Reading a Nanobody Interface on an HTH ArsR-Type Domain

One arginine dominates this binding site: a long, positively charged side chain standing beside a shallow patch of alanine, cysteine, leucine and valine. A binder here has to satisfy the charge and cover the greasy surface at once. The target is the HTH arsR-type domain-containing protein from Actinophytocola sp., and the binder is a nanobody. Every structure and every outcome below is computed from modelled complexes; none has been measured.

Target sequence: MDHDEVAERRFDVSRALDNRVRLAVLCALAAGDVPVADLVERMGGTVPGHLTVLRAAGLVDTGLAGRVRLASLHVVALLRALDAVASVERQPSG

Starting nanobody sequence: QVQLQESGGGLVQAGGSLRLSCAASERTLSDFSVGWFRQAPGREREFLAQISWNGRSTYYAESVKDRTTISRDNAKNTVYLEMNNLNADDTGIYFCAAAFLSFIRDPMFYVYWGQGTQVTVSS

Structure prediction before any mutation:
């Protein structure tokens, strides 16, 4: 196991999530594989560049016939955790 | 494939109330937050309300929050929208839609959409 590679991967993932369009792409893919053309139609012409960033971060893969999918079920779990953390009602500190 | 089906639309008198239903087939809604949108003639689709996947959080557009309630019954795989004190401006096609995230009004984040149900408010 390459510990330095794991450490860098965490930062790549964090940076990849810091964009509204990229987050929307991941959420769409959580529902199933989608052709790139459908993502472009829904989300605009910046999608191919965003897919490059997501792919480099290991969050998506391109399959056969130009379909895009999440790289693993861990990405679904990550999105669920992100939503859970963002949705927690904060308690006042005493 | 997930199919969402709205029901409960139709003709309603001004000042009246409406209860819309959004039922899913072939896949449970328990993994999704569900939102309601509407589209009046000549206008863009407008966010109305969302209920989170676990039912614990609701999120309403300011324009309707005082007279609108969203709820879900996961045992029936159905989400409901109740609206009171209807007026002519409420006329339009009402859509339910499913999203992965809670507290989201942007249609870009909604992955499954119903076909819509017409609501017409008469005076």
């Amino acid at each position: 196991m390459d510990h330095d590679e794991v450490a860098e991967r965490r930062f790549d993932v964090s940076r990849a999530l810091d964009n509204r369009v990229r987050l929307a792409v991941l959420c769409a893919l959580a529902a199933g594989d989608v052709p790139v053309a459908d993502l472009v139609e829904r989300m605009g012409g910046t999608v191919p560049g965003h897919l490059t960033v997501l792919r480099a971060a290991g969050l998506v893969d391109t399959g056969l016939a130009g379909r895009v999918r999440l790289a693993s079920l861990h990405v679904v779990a990550l999105l669920r955790a992100l939503d859970a953390v963002a949705s927690v009602e904060r308690q006042p500190s005493g | 494939q997930v199919q969402l089906q709205e029901s409960g639309g139709g003709l309603v008198q001004a000042g009246g109330s409406l209860r819309l239903s959004c039922a899913a087939s072939e896949r449970t809604l328990s993994d999704f937050s569900v939102g309601w949108f509407r589209q009046a003639p000549g206008r863009e689709r407008e966010f109305l309300a969302q209920i989170s996947w676990n039912g614990r959080s609701t999120y309403y557009a300011e324009s309707v929050k005082d007279r609108t309630t969203i709820s879900r019954d996961n045992a029936k795989n159905t989400v409901y929208l109740e609206m009171n004190n209807l007026n002519a401006d409420d006329t339009g096609i009402y859509f339910c839609a499913a999203a992965f995230l809670s507290f989201i009004r942007d249609p870009m984040f909604y992955v499954y959409w119903g076909q819509g149900t017409q609501v017409t408010v008469s005076s």

Numbering runs sequentially along each chain. The arginine is target R80. In the starting model, the backbone of binder D31, in CDR1, hydrogen-bonds to it, W53 in CDR2 lies against it, and F100 in CDR3 does both while also covering target C27, A30, V76 and L79. The rest of CDR3 runs on across the site: L101 and S102 near target D83, F103 by S87, F109 over R20, L23, A24 and C27, and V111 and Y112 against A28 and A31.

The first variant carries D31S in CDR1 and F103L in CDR3. It is a better predicted binder than the starting design and becomes the running best. S31 keeps the hydrogen bond to target R80, as it can, because the bond comes from the backbone. L103 still touches S87, while S102 loses its hydrogen bond to S87. These contacts do not explain the gain.

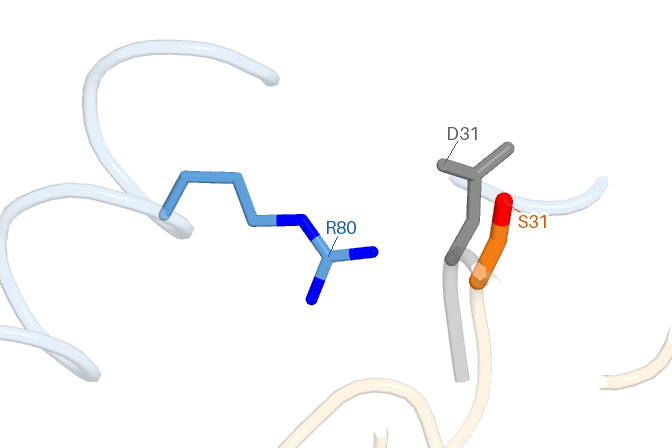
Close-up of D31S near target R80, with the old side chain in gray, the new one in orange and the target in blue. Throughout, dashed lines are the polar contacts of just the one model drawn; the text goes by what most predictions agree on, which may be fewer bonds.

The second variant adds L103Q and Y112F, both in CDR3. The modelled interaction gets stronger again, and both substitutions are carried forward. Q103 has little contact with target S87, whereas F112 stays against A31, where losing a hydroxyl probably suits the nonpolar alanine. Nearby, the R27 side chain now hydrogen-bonds to the backbone of A31, F32 touches A31, and S102 regains its bond to S87. The two changes are not separated.

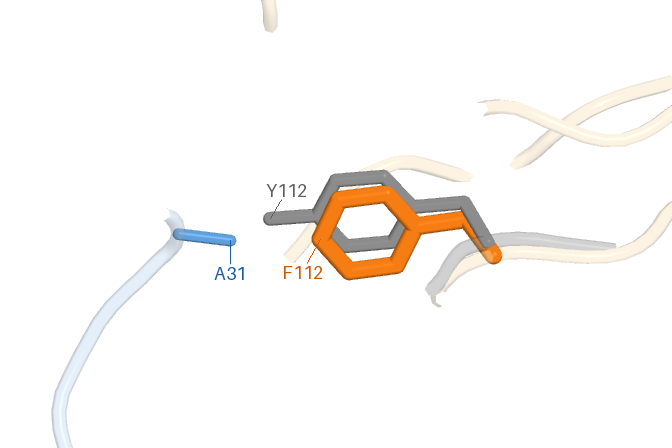
Close-up of Y112F beside target A31.

Next come F109T and Y110L, neighbours in CDR3. The predicted effect is strongly negative, and the running best stands. F109 had covered target R20, L23, A24 and C27; T109 offers only a backbone hydrogen bond to R42. L110 gains contact with A28, but the whole pose shifts and F100 loses its hold on R80. A likely reason is that threonine is too small and too polar to replace a phenylalanine on this surface.

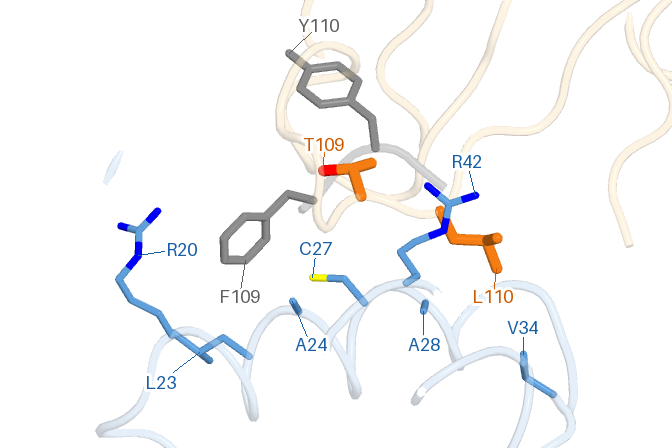
Close-up of F109T and Y110L, with target R20, L23, A24, C27, A28, V34 and R42.

The fourth variant pairs R27I in CDR1 with F100I in CDR3. It is a poorer predicted binder than the running best and is set aside. I27 has no lasting contact in place of the hydrogen bond to target A31. I100 keeps C27, A30 and R80 but gives up V76 and L79, presumably because isoleucine is smaller than phenylalanine. A new hydrogen bond between W53 and D83 does not make up the difference.

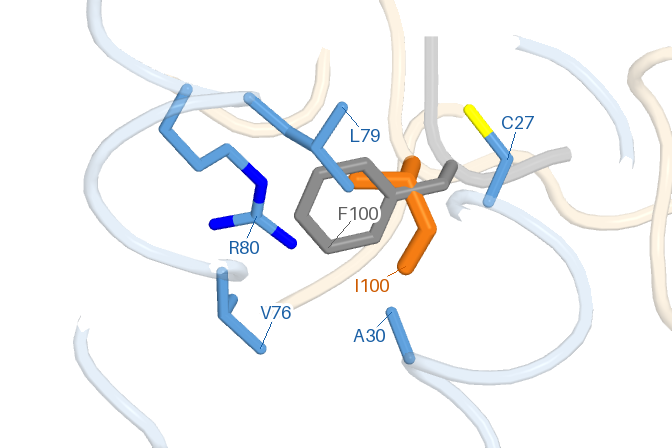
Close-up of F100I among target C27, A30, V76, L79 and R80.

The fifth variant combines S31D, which restores the original CDR1 residue, with L101F and V111Y in CDR3. These changes are computed to be favorable, and all three enter the running best. D31 keeps the backbone bond to target R80. F101 holds C27 and D83 and adds L79. Y111 reaches beyond A28 to V34 and R42, with a backbone hydrogen bond to R42, while M108 loses contact with R20 and M43. Larger aromatic side chains plausibly cover more of the surface, though the credit cannot be divided among the three.

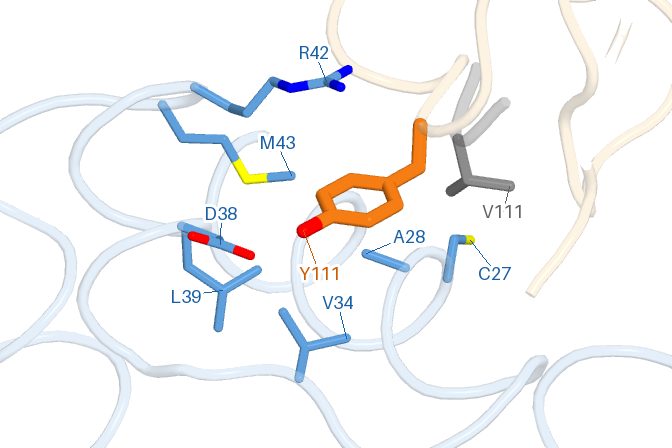
Close-up of V111Y with target C27, A28, V34, D38, L39, R42 and M43.

R27E and F112N are tried together at two positions that meet target A31. The modelled interaction gets weaker, so neither is kept. E27 loses the hydrogen bond to the A31 backbone and finds no steady partner, and N112 has only slight contact with A31. Y111 moves onto A31 but gives up V34 and its bond to R42. Polar asparagine is probably a poor match for a nonpolar alanine.

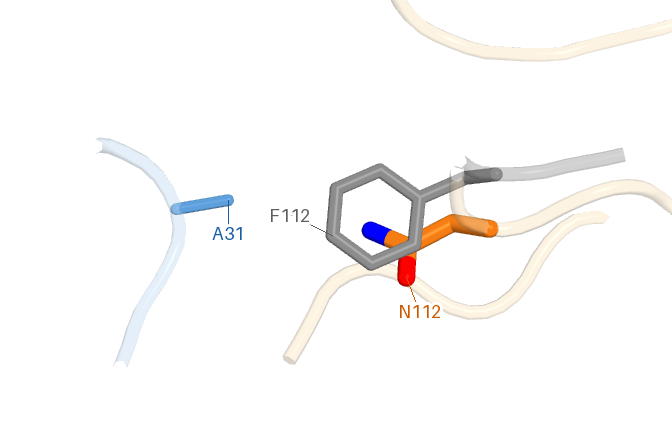
Close-up of F112N at target A31.

F100Y and F101N then alter two adjacent aromatics in CDR3. This variant is a far poorer predicted binder than the running best, which is unchanged. The model does not settle on a reliable placement, so no new contacts can be read. What is at stake is the cover over target C27, A30, V76, L79 and R80 from F100, and over C27, L79 and D83 from F101. Polar asparagine probably cannot supply the nonpolar part of that cover.

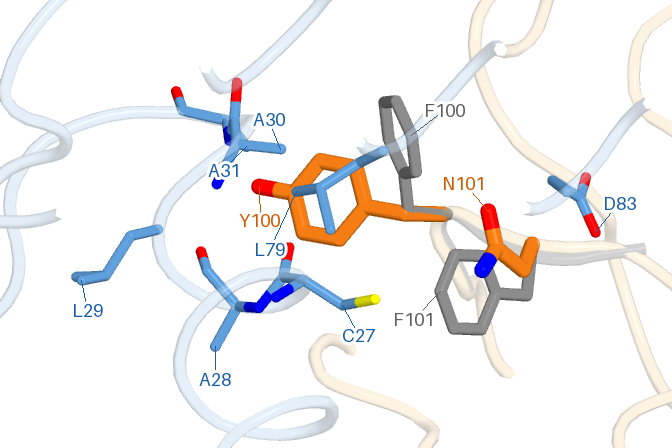
F100Y and F101N laid onto the earlier design's pose, with target C27, A28, L29, A30, A31, L79 and D83.

F100Y returns, this time with Y111F. The predicted effect is again strongly negative, and the running best holds. Y100 exchanges the backbone bond to target R80 for a side-chain one and loses V76 and L79. F111 shifts onto C27, A28 and A31, leaving V34 and R42, and W53 comes away from R80. The added hydroxyl on residue 100 may sit badly against a largely nonpolar patch.

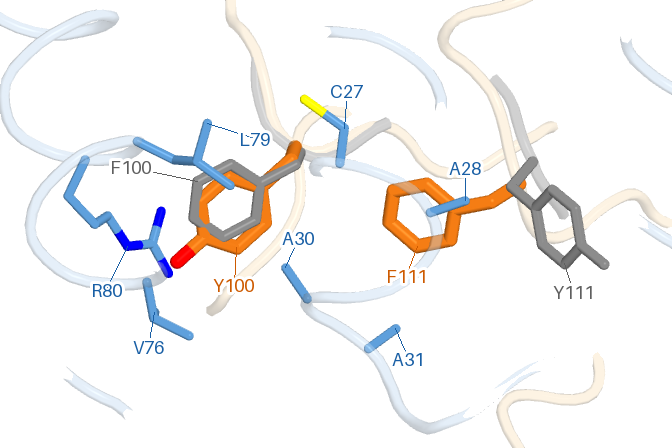
Close-up of F100Y and Y111F with target C27, A28, A30, A31, V76, L79 and R80.

M108L and Y111V leave the predicted binding about the same, so the running best is retained. L108 gives up target V21, keeps A24 and reaches R20 and M43. V111 loses V34 and its side-chain contact with R42, yet keeps A28 and the backbone hydrogen bond to R42. That retained bond, together with a still nonpolar side chain, may be why little changes.

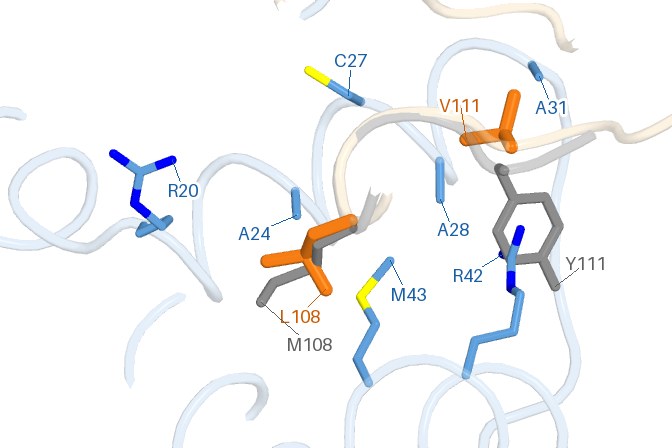
Close-up of Y111V and M108L with target R20, A24, C27, A28, A31, R42 and M43.

F100Y is next joined by Y111A. The pair is computed to be unfavorable, and the running best remains. Y100 loses target V76 and the backbone bond to R80, though it still lies against C27, A30, L79 and R80. A111 has only slight contact with A28 and R42, as expected of so small a side chain.

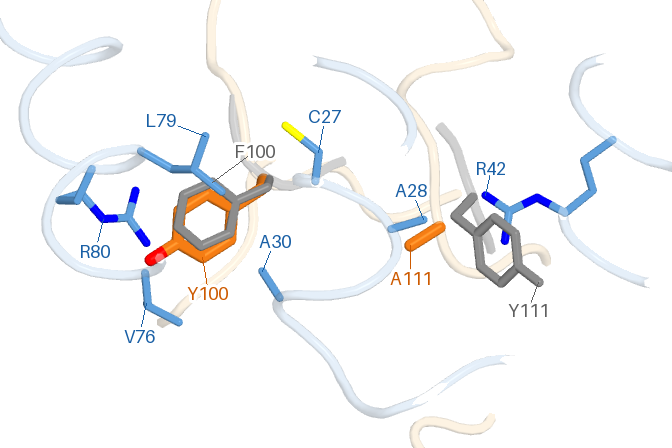
Close-up of F100Y and Y111A with target C27, A28, A30, R42, V76, L79 and R80.

R27N, F101N and Y111R change one CDR1 and two CDR3 positions. The modelled interaction becomes much weaker, and nothing is carried forward. No dependable pose emerges, so the loss cannot be traced to particular contacts. One probable problem is R111, whose positive charge would come near that of target R42.

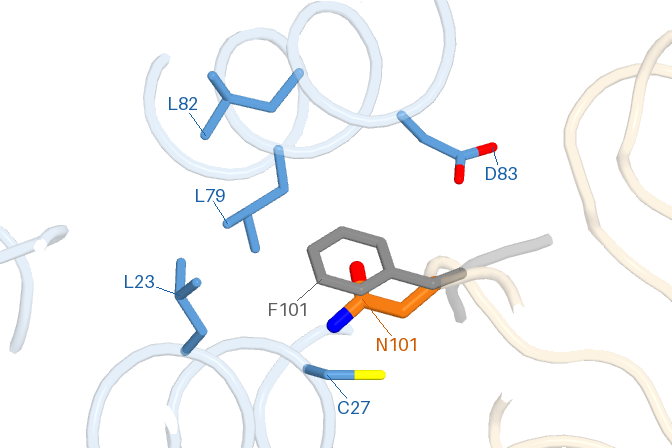
Close-up of F101N with target L23, C27, L79, L82 and D83.

F101Y, F109S and Y111K all fall in CDR3. The result is a much poorer predicted binder, and the running best stays. Again the placement is unreliable. S109 is probably too small and polar to cover target R20, L23, A24 and C27 as F109 does, but the three substitutions cannot be told apart.

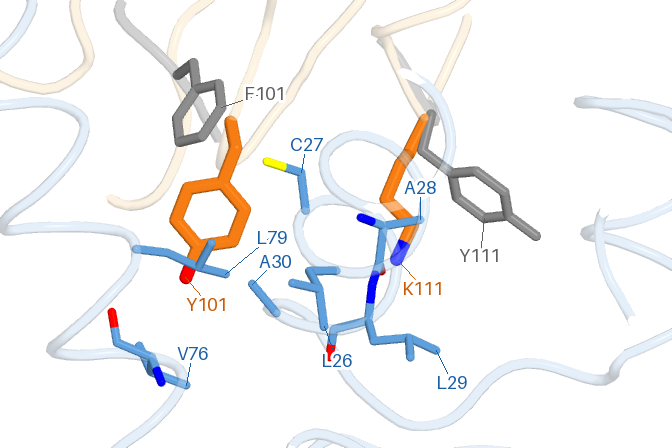
F101Y and Y111K laid onto the earlier design's pose, with target L26, C27, A28, L29, A30, V76 and L79.

F100Y now appears with D106Y, also in CDR3. The predicted effect is markedly negative compared with the running best, which is kept. In that design D106 forms a salt bridge with target R20. Tyrosine has no negative charge to replace it, a likely cost, although the model gives no trustworthy pose to confirm this.

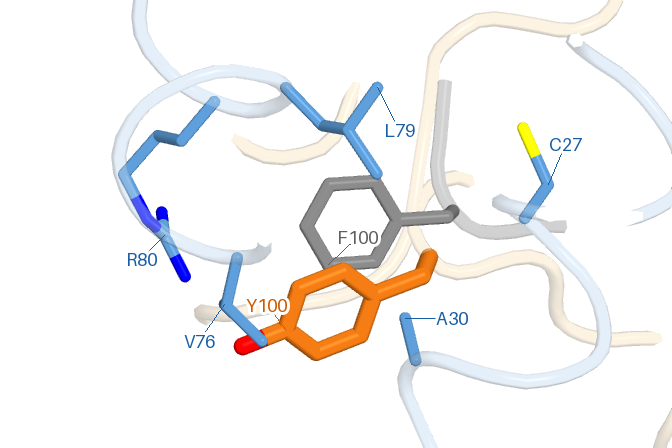
Close-up of F100Y with target C27, A30, V76, L79 and R80.

R27I, S102G and F112L change three contact positions. Together they are computed to be strongly unfavorable, and the running best is unchanged. I27 and L112 have no steady target contact, so both lose A31. G102 keeps its backbone bond to target D83, but with no side chain to hydrogen-bond it loses the links to D83 and S87 that serine's hydroxyl allows. F100 also drops its backbone bond to R80.

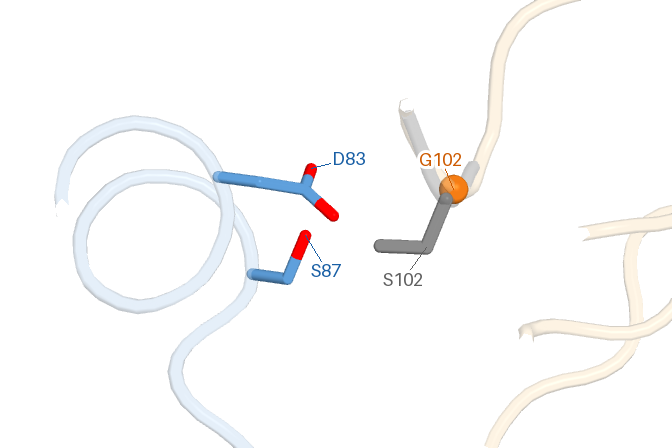
Close-up of S102G near target D83 and S87.

F100Y and F109W put a different aromatic at each of two CDR3 positions. The variant is a far poorer predicted binder, and the running best stands. Y100 loses target V76, and its bond to R80 now comes from the side chain. W109 keeps L23 and A24 but not R20 or C27, while D106 loses its salt bridge with R20 and M108 leaves V21 and A24. Tryptophan's extra bulk is a plausible cause of the disturbance.

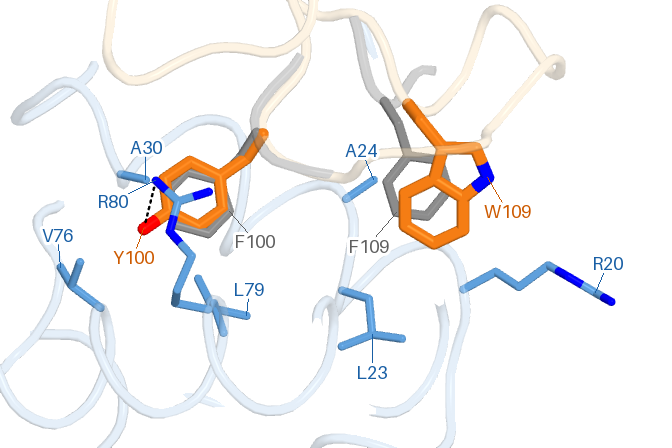
Close-up of F100Y and F109W with target R20, L23, A24, A30, V76, L79 and R80.

R27Y in CDR1, R56P in CDR2 and F100I in CDR3 come together next. The modelled interaction weakens greatly, and all three are dropped. Y27 loses the hydrogen bond to target A31, and P56 gives up a marginal contact with P92. I100 keeps only A30 and R80, again consistent with its smaller size. F32 leaves A31, and Y111 loses its backbone bond to R42.

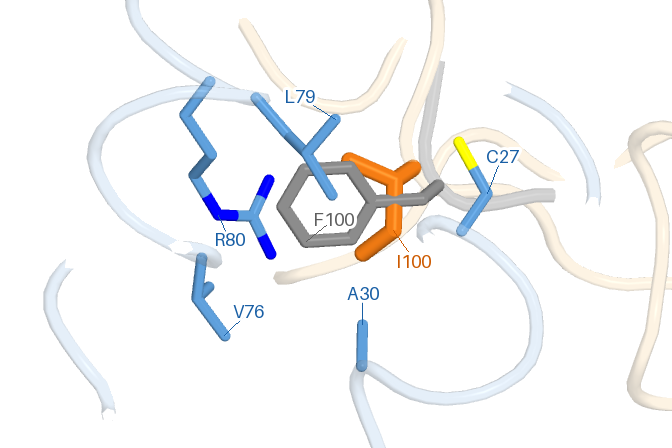
Close-up of F100I with target C27, A30, V76, L79 and R80.

The last variant holds R27V, S102F and Y110E. Its predicted effect is strongly negative, so the running best is still the one set by the fifth variant. No reliable pose is found. F102 cannot make the side-chain hydrogen bonds that S102 makes to target D83 and S87, which may contribute.

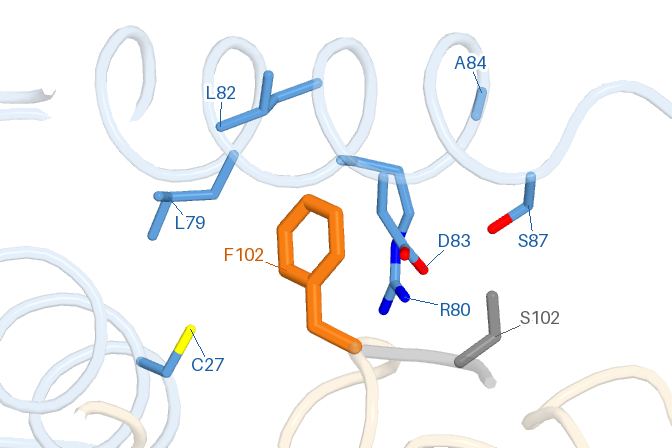
S102F laid onto the earlier design's pose, with target C27, L79, R80, L82, D83, A84 and S87.

The overall best is therefore the fifth variant, a far better predicted binder than the starting design. It differs from the start by L101F, F103Q, V111Y and Y112F.

Final nanobody sequence: QVQLQESGGGLVQAGGSLRLSCAASERTLSDFSVGWFRQAPGREREFLAQISWNGRSTYYAESVKDRTTISRDNAKNTVYLEMNNLNADDTGIYFCAAAFFSQIRDPMFYYFWGQGTQVTVSS

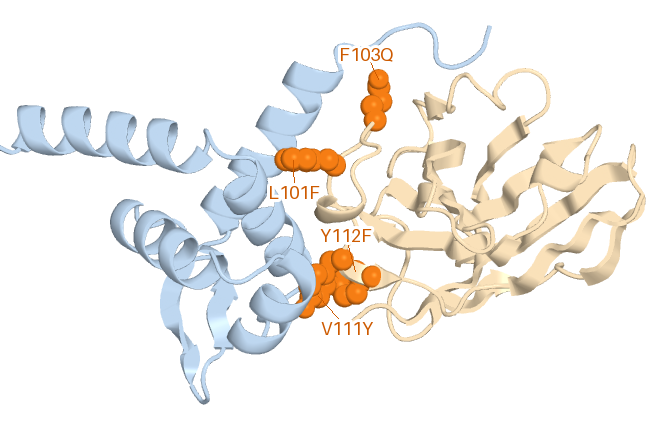
The whole final complex, with the target in pale blue, the binder in pale orange and the side chains that differ from the start as orange spheres.

What the predictions favor is a CDR3 rich in aromatics, with polar groups at a few set points. Position 100 carries the contact with R80 and its nonpolar neighbours, and it favors phenylalanine: every variant with tyrosine or isoleucine there does worse, though always alongside other changes. Position 109 favors phenylalanine too, with threonine, serine and tryptophan all in losing company. Phenylalanine at 101 arrives with a gain, while asparagine and tyrosine appear only in losses. Position 112 wants an aromatic side chain against A31; asparagine and leucine lose that contact. At 111, tyrosine or valine serves, and both keep the backbone bond to R42; alanine, phenylalanine and positively charged residues come with losses. Serine at 102 suits D83 and S87, an acid at 106 suits R20, and arginine at 27 suits the A31 backbone, although none of these is tested alone. Positions 31 and 103 look more tolerant. The things to avoid are small or polar side chains over the nonpolar patch, added positive charge near R42, and changes that cost the hold on R80.